# Reading an Antibody Interface on an Acidic Carrier Domain

The most distinctive residue of this site was an aspartate in the middle of an acidic run, with an aspartate on each side and a glutamate just after. It belonged to a carrier domain-containing protein from Pseudomonadota. Carrier domains typically ferry intermediates on a cofactor attached to a conserved serine. The binder was an antibody Fv, a paired heavy and light variable domain. All structures and binding outcomes here were computed, not measured, and would need experiments to confirm them.

Target sequence: MNENTVGTHTIDEIILIISEVLQLSDRVRQRMTAETQLLGAVPEFDSMAVVSVITALEEHYGFVIDDDEVEASTFETVGSLVDFVNGKLL

Starting binder, heavy then light chain: VH: EVKLLESGPGLVAPSESLSITCTISGFSHEIPSVSWIRQPPGKGLEWLGVIYKKGKTKFNSLFKSRLSITRDNSKSQVFLEMDSLQTDDTAMYYCAKTGYFNVLDYWGQGTSVTVSS VL: EIVMTQSPKFMSTSIGDRVNITCKATQNVGYSLTWYQQKPGQSPQALIFLASILFTGVPARFTGSGSGTDFTLTINNVKSEDLADYFCLQALNGLMTFGSGTKLEIK

Modelled complex:
Amino acid sequence: MNENTVGTHTIDEIILIISEVLQLSDRVRQRMTAETQLLGAVPEFDSMAVVSVITALEEHYGFVIDDDEVEASTFETVGSLVDFVNGKLL
Amino acid sequence: EVKLLESGPGLVAPSESLSITCTISGFSHEIPSVSWIRQPPGKGLEWLGVIYKKGKTKFNSLFKSRLSITRDNSKSQVFLEMDSLQTDDTAMYYCAKTGYFNVLDYWGQGTSVTVSS
Amino acid sequence: EIVMTQSPKFMSTSIGDRVNITCKATQNVGYSLTWYQQKPGQSPQALIFLASILFTGVPARFTGSGSGTDFTLTINNVKSEDLADYFCLQALNGLMTFGSGTKLEIK
Repeated sequence: MNENTVGTHTIDEIILIISEVLQLSDRVRQRMTAETQLLGAVPEFDSMAVVSVITALEEHYGFVIDDDEVEASTFETVGSLVDFVNGKLL
Repeated sequence: EVKLLESGPGLVAPSESLSITCTISGFSHEIPSVSWIRQPPGKGLEWLGVIYKKGKTKFNSLFKSRLSITRDNSKSQVFLEMDSLQTDDTAMYYCAKTGYFNVLDYWGQGTSVTVSS
Repeated sequence: EIVMTQSPKFMSTSIGDRVNITCKATQNVGYSLTWYQQKPGQSPQALIFLASILFTGVPARFTGSGSGTDFTLTINNVKSEDLADYFCLQALNGLMTFGSGTKLEIK
């Protein structure tokens, strides 16, 4: 990581990753914000999606996500996922 | 597929220590994070503690003063040590793989431990 | 310590019935809740994680719902192989607590 990424750039990247994994339309993707809920709110966010998002994050950012680093709260909203990724990039 | 197998002493005298070995196979790179769980006869499940891949541990507060969990990656083994056993520690003891979100996704068959004179 | 209160303790039902099993947490655990099934003489197996997501290979007649403090496991169209003990597990911050269990019997 060359410098601290502003949350706006990281959120855009994560929205794209989520949208690709979940095969969301451009209309749905463009409405997503940090407050957008993932768990309990997006039917496409199933067991395969959870694993695929983790894998895509590892591949995109080049880090390893250990078992003890990911909790249910990590995946509650787009924002919580952004916060997790920002924490890994420091 | 990940497989876990518990090996323990079967019978332990009161006030003595318990040692159980969990042998793990079927993993791709290193042994996974592992939890220990017990089940007294005819009763429910009790989580005892976890050891994560990097060696960090967490324990059920009710048992923490009596427990030690360690791992030996070179032997593909995780160890449970429990001190000062009493008759109410009689139970089936399981090791289970702890995956993302602390899901216990693969369980051993369990090993029975009886605490009796 | 987070205590998980599970209800009912015991339930007798018929094949084809719909069964609800509940867990209530003493604190908000978000979606950090997994349901386990333990058939007689077997080790437990995961059914549902993150409160509502089916584990691979679990029949769709099992559903999970809830978040925070109140959680429900629903079994639709109960089958004879569903005879088992059922447990919820909260795992907030890696400090895990099982519910007391529900024994499901088939008439």

Residues are numbered sequentially along each chain. The central aspartate was target Asp67, flanked by Asp66 and Asp68. Beside this charged loop lay a greasy patch that included target Val50, Ile54, Val70, Ala72 and Phe75.

In the starting model, the heavy chain faced the acidic loop. Heavy Ser33 hydrogen-bonded to Asp67, heavy Lys56 formed a salt bridge with Asp68, and heavy Tyr52 lay against Asp68. Heavy Tyr100 and Phe101 filled the greasy patch. The light chain covered the other edge, with Tyr31 and Leu50 on target Leu39, and Phe49 and Ile53 on target Ser47. This was the first template.

## 1. Heavy G99D + light S32M + light I53F

The heavy G99D + light S32M + light I53F variant was predicted to bind the target far less tightly than the template, which therefore stayed in place. Heavy Gly99 and light Ser32 had only grazed target Asp67 and Ala72, while light Ile53 had rested on Asp46 and Ser47. The new model was too uncertain to show replacement contacts. One plausible factor was heavy Asp99, which brought negative charge towards an already negative loop, but the three substitutions were not separated.

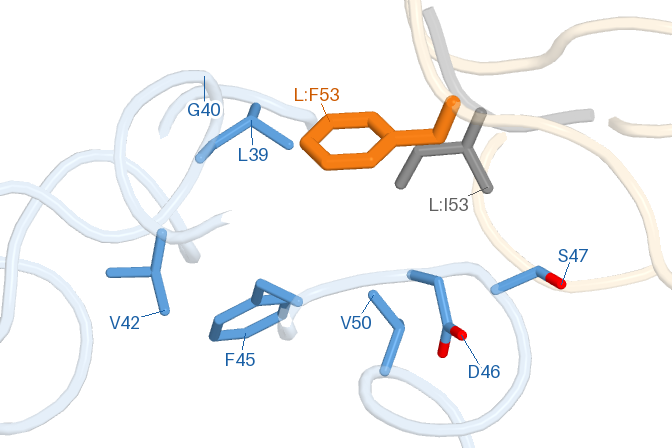
Light I53F beside target Asp46 and Ser47, with the old side chain in gray, the new one in orange and the target's residues in blue. These views use one predicted model apiece and draw its polar contacts as dashes; only those that persist from model to model count as bonds in the text.

## 2. Heavy K53R + heavy F101W

What the heavy K53R + F101W variant was predicted to do to binding, relative to the template, was reduce it, so neither substitution was kept. In CDR-H2, Arg53 gained salt bridges with target Asp66 and Asp67, where Lys53 had made only slight contact. In CDR-H3, Trp101 kept most of Phe101's greasy neighbours but lost Ala72. Heavy Tyr52 also came away from Asp68. Perhaps the bulkier tryptophan suited the patch less well, though the pair left that open.

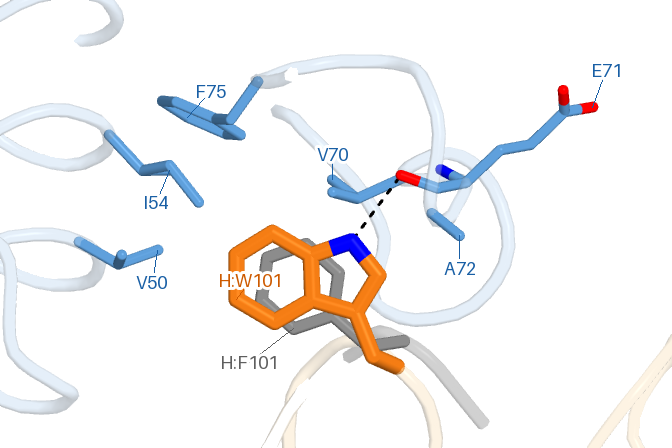
Heavy F101W among target Val50, Val70, Glu71, Ala72 and Phe75.

## 3. Heavy Y100E + light Y31L + light N93H

Under heavy Y100E + light Y31L + light N93H, binding to the target was predicted to be far worse, and the starting design remained the template. Heavy Tyr100 had packed on target Ile54, Asp67 and Val70 and hydrogen-bonded to the backbone of Ile65. Light Tyr31 had covered Leu39 and Glu76, while light Asn93 sat near Glu71. No reliable new contacts could be read from the model. Glutamate at heavy 100 probably met repulsion from the acidic loop, but its share of the loss was not isolated.

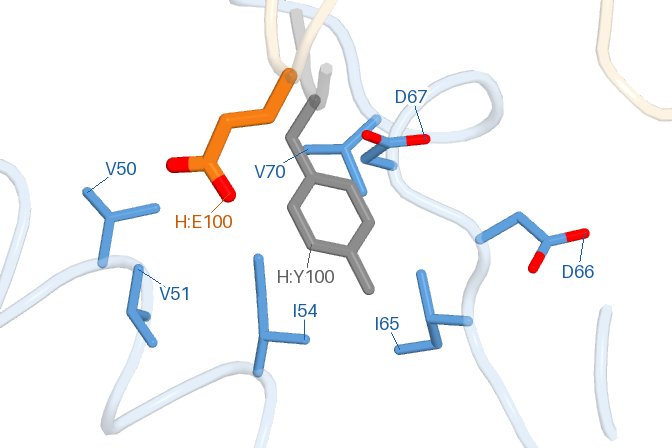
Heavy Y100E near target Ile54, Ile65, Asp67 and Val70.

## 4. Heavy Y52F + heavy K53R

Think of heavy Y52F + K53R as a predicted upgrade to binding; both substitutions entered the template. Phe52 kept the packing on target Asp68 that Tyr52 had made. Arg53 went from Lys53's slight touch to a salt bridge with Asp67, packing on Asp66 and Asp68, and a backbone hydrogen bond to Asp68. Heavy Lys97 also gained a salt bridge with Asp67. The likely reason was better pairing of positive with negative charge, although the two changes arrived together.

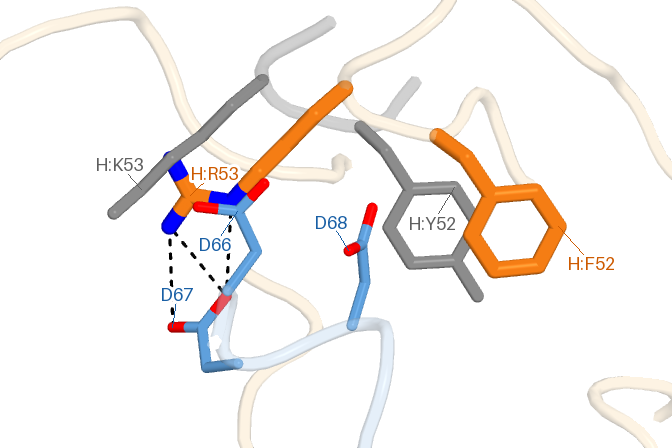
Heavy Y52F and K53R facing target Asp66, Asp67 and Asp68.

## 5. Light Y31F + light L54I

The light Y31F + L54I variant was predicted to bind the target about as well as the template, which was left unchanged. In CDR-L1, Phe31 preserved Tyr31's packing on target Leu39 and Gly40. In CDR-L2, Ile54 made the same slight contact with Ser47 as Leu54 had. Both replacements kept a similar nonpolar surface, which probably explains the small effect.

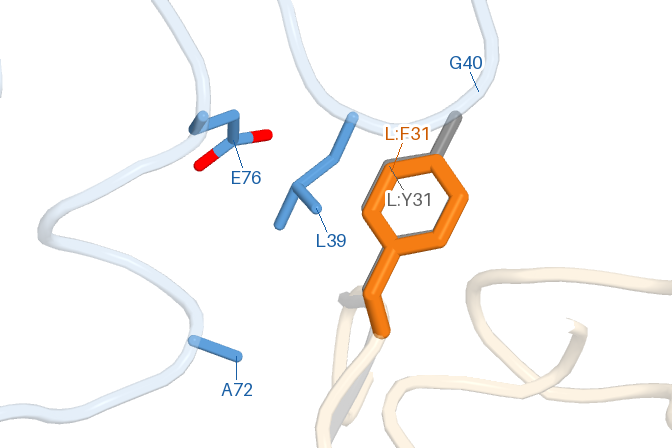
Light Y31F beside target Leu39 and Gly40.

## 6. Light Y31F + light G94F

What the light Y31F + G94F variant was predicted to do to binding, relative to the template, was reduce it, so the template held. Phe31 kept its place on target Leu39 but lost Gly40. In CDR-L3, Phe94 packed on Asp68 and Glu71, where Gly94 had scarcely reached Glu71. Heavy Tyr100 even gained a hydrogen bond to the backbone of Ile65, while Arg53 lost its packing on Asp66. The richer contact list did not explain the weaker prediction.

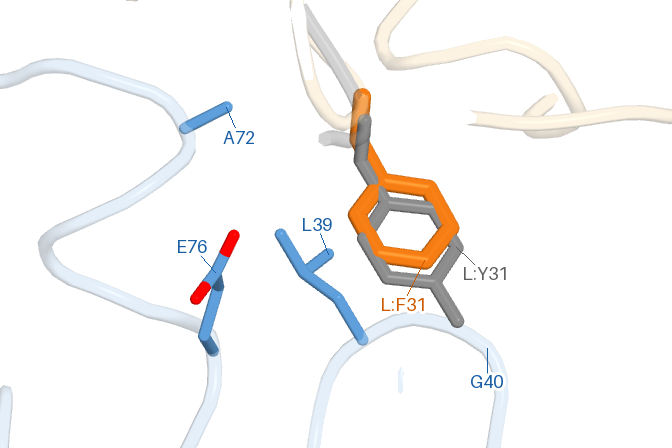
Light Y31F, from the variant that also carried G94F, near target Leu39 and Gly40.

## 7. Light Y31F + light L95I

Under light Y31F + L95I, binding to the target was predicted to be essentially unaffected, and nothing was carried forward. Phe31 again packed on target Leu39 and Gly40, just as Tyr31 had. Residue 95, in CDR-L3, had no steady target contact as either leucine or isoleucine. The aromatic ring at light 31 was therefore probably enough to hold this contact without the tyrosine hydroxyl.

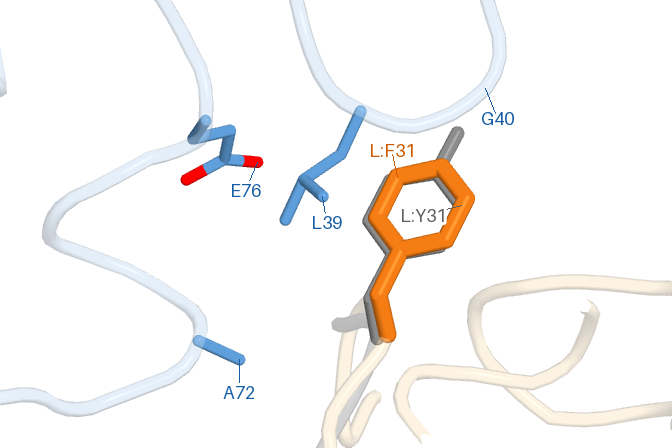
Light Y31F, from the variant that also carried L95I, against target Leu39 and Gly40.

## 8. Heavy T98K + heavy G99L

Think of heavy T98K + G99L as a large predicted downgrade to binding; the template stayed as it was. Both residues sat in CDR-H3. Lys98 did no more than Thr98, lightly touching target Asp67, whereas Leu99 left Asp67 and packed on Val51. Heavy Lys54 gained a salt bridge with Asp66, but Arg53 lost its packing there. A bulky side chain in place of glycine may have disturbed the loop, though the contacts alone did not account for so large a drop.

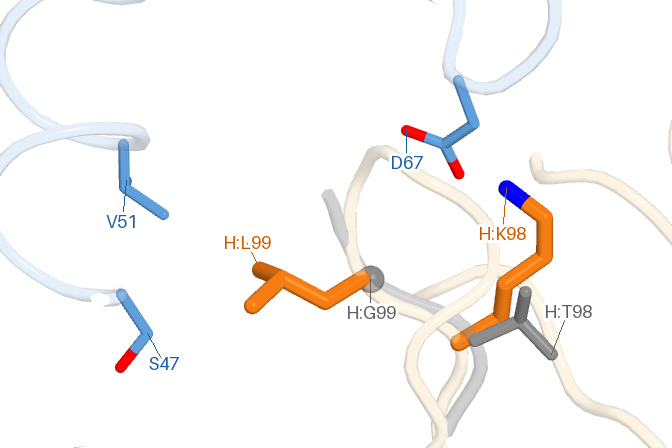
Heavy T98K and G99L near target Val51 and Asp67, with the old binder laid onto the new pose.

## 9. Heavy K97F + light F49Y

The heavy K97F + light F49Y variant was predicted to bind the target far less tightly than the template, so it was set aside. Heavy Lys97 had formed a salt bridge with target Asp67; Phe97 packed on Met48 instead. Light Phe49, a framework residue, had rested on Ser47, but Tyr49 held no steady contact. Losing a positive charge opposite the acidic loop was a likely cost. The whole binder also settled differently, so the loss could not be assigned to either residue.

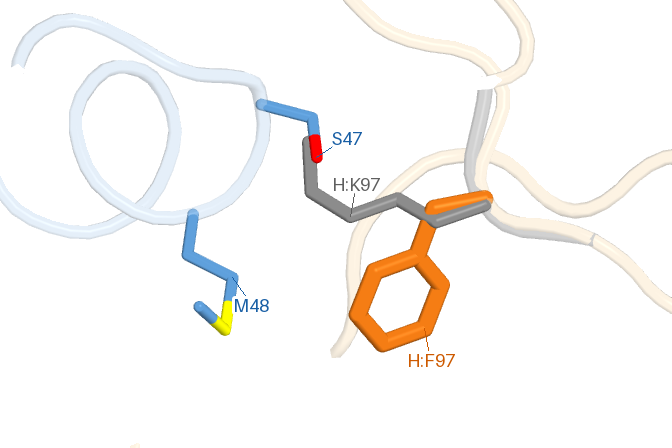
Heavy K97F near target Met48, with the old binder laid onto the new pose.

## 10. Heavy T57K + light F55L + light G94F

What the heavy T57K + light F55L + light G94F variant was predicted to do to binding, relative to the template, was improve it, and all three substitutions were carried forward. Neither heavy 57 nor light 55 had a steady target contact before or after. Light Phe94 packed on target Asp68, Val70 and Glu71, where Gly94 had barely reached. Heavy Arg53 gained a salt bridge with Asp66. The phenyl ring's cover over nonpolar Val70 may have helped, but G94F had accompanied a weaker prediction earlier, so its value appeared to depend on context.

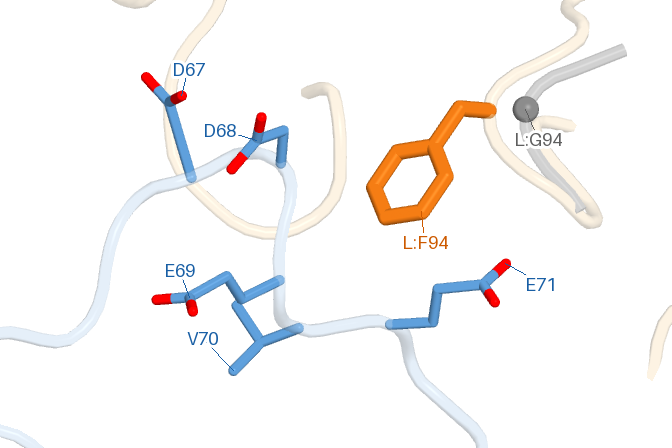
Light G94F against target Asp68, Val70 and Glu71.

## 11. Heavy F52Y + light A91S + light F94G

Under heavy F52Y + light A91S + light F94G, binding to the target was predicted to be far worse, and the template kept its phenylalanines. Heavy Tyr52 still packed on target Asp68, and light Ser91 touched Glu71 as faintly as Ala91 had. Light Gly94, however, gave up Phe94's packing on Asp68 and Val70. Loss of that aromatic surface was the clearest visible change, but not an isolated cause.

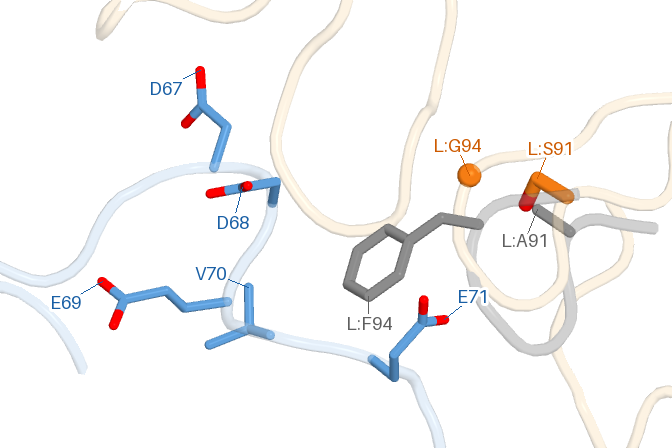
Light A91S and F94G beside target Asp68, Val70 and Glu71.

## 12. Heavy S33G + heavy Y100E

Think of heavy S33G + Y100E as a large predicted downgrade to binding; neither change was adopted. In CDR-H1, Gly33 replaced Ser33's hydrogen bond to target Asp67 with one from its own backbone. In CDR-H3, Tyr100 had packed on Ile54, Ile65, Asp67 and Val70 and bonded to the backbone of Ile65, yet Glu100 only brushed Ile54. An acid beside acidic residues, in place of a broad aromatic ring, was the likelier problem.

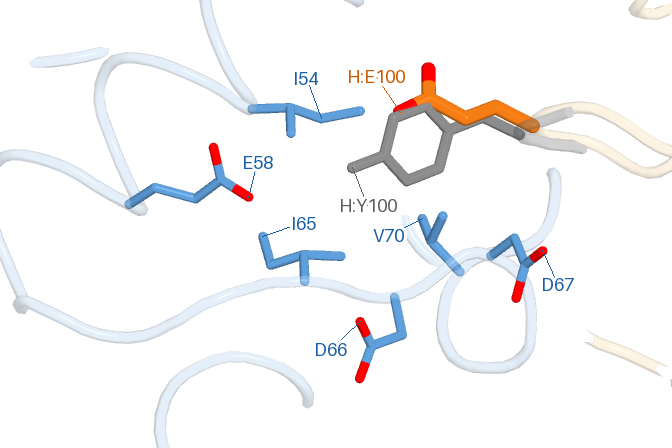
Heavy Y100E near target Ile54, Ile65, Asp67 and Val70.

## 13. Heavy F52S + light G30K

The heavy F52S + light G30K variant was predicted to bind the target less tightly than the template, which was retained. Light Lys30 gained a salt bridge with target Glu76, where Gly30 had made slight contact. Heavy Ser52 lost most of Phe52's packing on Asp68, and heavy Tyr100 lost its hydrogen bond to the backbone of Ile65. Serine's small size probably left heavy 52 too short to cover the loop, a cost the new charge pair apparently did not repay.

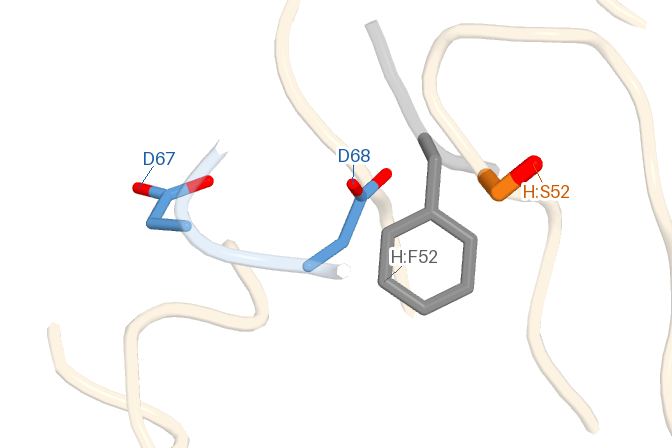
Heavy F52S facing target Asp67 and Asp68.

## 14. Heavy N102S + light L95I

What the heavy N102S + light L95I variant was predicted to do to binding, relative to the template, was improve it, and both substitutions joined the template. Neither residue had a steady target contact before or after, although both sat in the third CDR of their chains. The contacts therefore offered no explanation. L95I had made little difference beside Y31F, but the template had changed since then, so N102S could not be given sole credit.

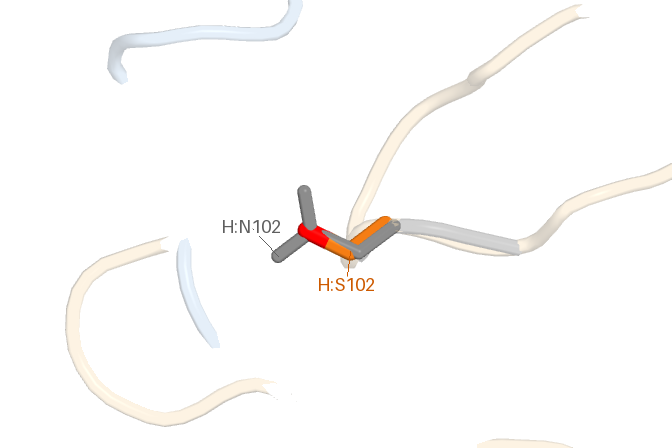
Heavy N102S in CDR-H3, with no target residue close enough to be drawn.

## 15. Heavy F52M + light L54F

Under heavy F52M + light L54F, binding to the target was predicted to be far worse, so the template did not change. Heavy Phe52 had packed on target Asp67 and Asp68; Met52 only skimmed Asp68. Light Leu54 had made a backbone hydrogen bond to Ser47, which Phe54 lost. Heavy Tyr100 and Phe101 also gave up some packing. Methionine is nonpolar but lacks an aromatic ring, which may have mattered at heavy 52, though light L54F may have contributed.

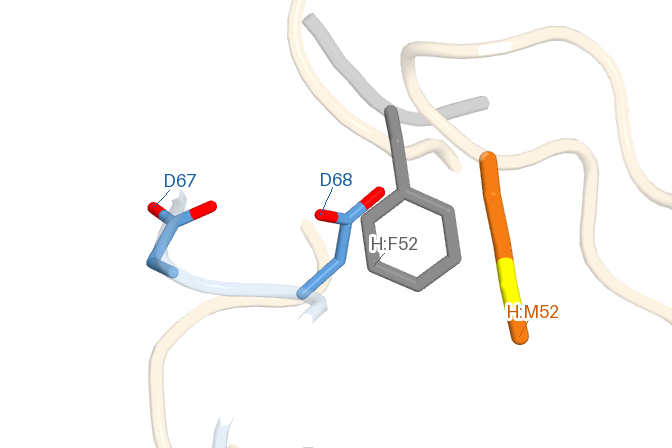
Heavy F52M near target Asp67 and Asp68.

## 16. Heavy F52Y + light F94G

Think of heavy F52Y + light F94G as a large predicted downgrade to binding; the template was kept. Heavy Tyr52 held its packing on target Asp68 but lost Asp67. Light Gly94 lost all of Phe94's packing on Asp68, Glu69, Val70 and Glu71. The same pair had fallen just as heavily with A91S present, so that serine was not needed for a large loss. Missing aromatic cover at light 94 was a reasonable suspect, still unseparated from F52Y.

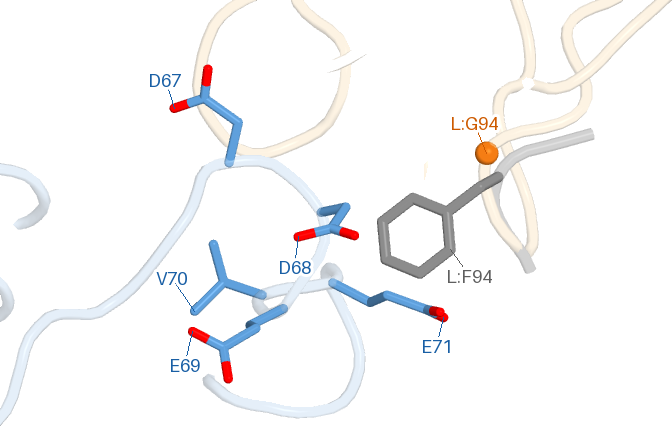
Light F94G beside target Asp68, Glu69, Val70 and Glu71.

## The final design

The best design overall was the template formed by heavy N102S + light L95I. Relative to the start, it carried heavy Y52F, K53R, T57K and N102S, and light F55L, G94F and L95I. It was predicted to bind far more tightly than the starting antibody.

Final binder, heavy then light chain: VH: EVKLLESGPGLVAPSESLSITCTISGFSHEIPSVSWIRQPPGKGLEWLGVIFRKGKKKFNSLFKSRLSITRDNSKSQVFLEMDSLQTDDTAMYYCAKTGYFSVLDYWGQGTSVTVSS VL: EIVMTQSPKFMSTSIGDRVNITCKATQNVGYSLTWYQQKPGQSPQALIFLASILLTGVPARFTGSGSGTDFTLTINNVKSEDLADYFCLQALNFIMTFGSGTKLEIK

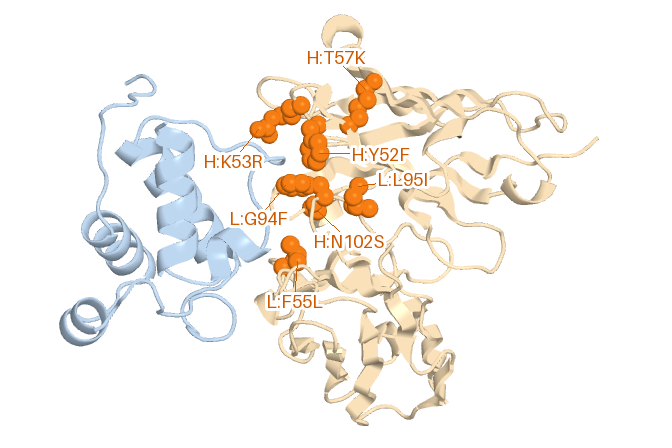
The whole final complex, with the target in pale blue, the binder in pale orange and the side chains that differ from the start as orange spheres.

## What this target wants from a binder

The predictions favor positive charge opposite the acidic loop. In the final model, heavy Arg53 and Lys54 paired with target Asp66, Arg53 also reached Asp67, and Lys56 paired with Asp68. Heavy Ser33 added a hydrogen bond to Asp67. Acidic side chains at heavy 99 or 100 are best avoided: every variant carrying one fared far worse, though always with other changes.

They also favor aromatic side chains beside that charge. Heavy Tyr100 and Phe101 filled the greasy patch, and tryptophan at 101 looked doubtful. At heavy 52, phenylalanine did well, while serine and methionine appeared in weaker variants; tyrosine's case was clouded by its partner, light F94G. At light 94, phenylalanine seemed useful in the later template, but not in every setting.

On the light chain, Tyr31 or Phe31 could cover target Leu39, while Phe49, Leu50 and Ile53 supplied nonpolar contact around Leu39 and Ser47. Finally, new contacts alone are a poor guide: some variants gained salt bridges and still lost predicted affinity, while heavy N102S + light L95I improved it without touching the target.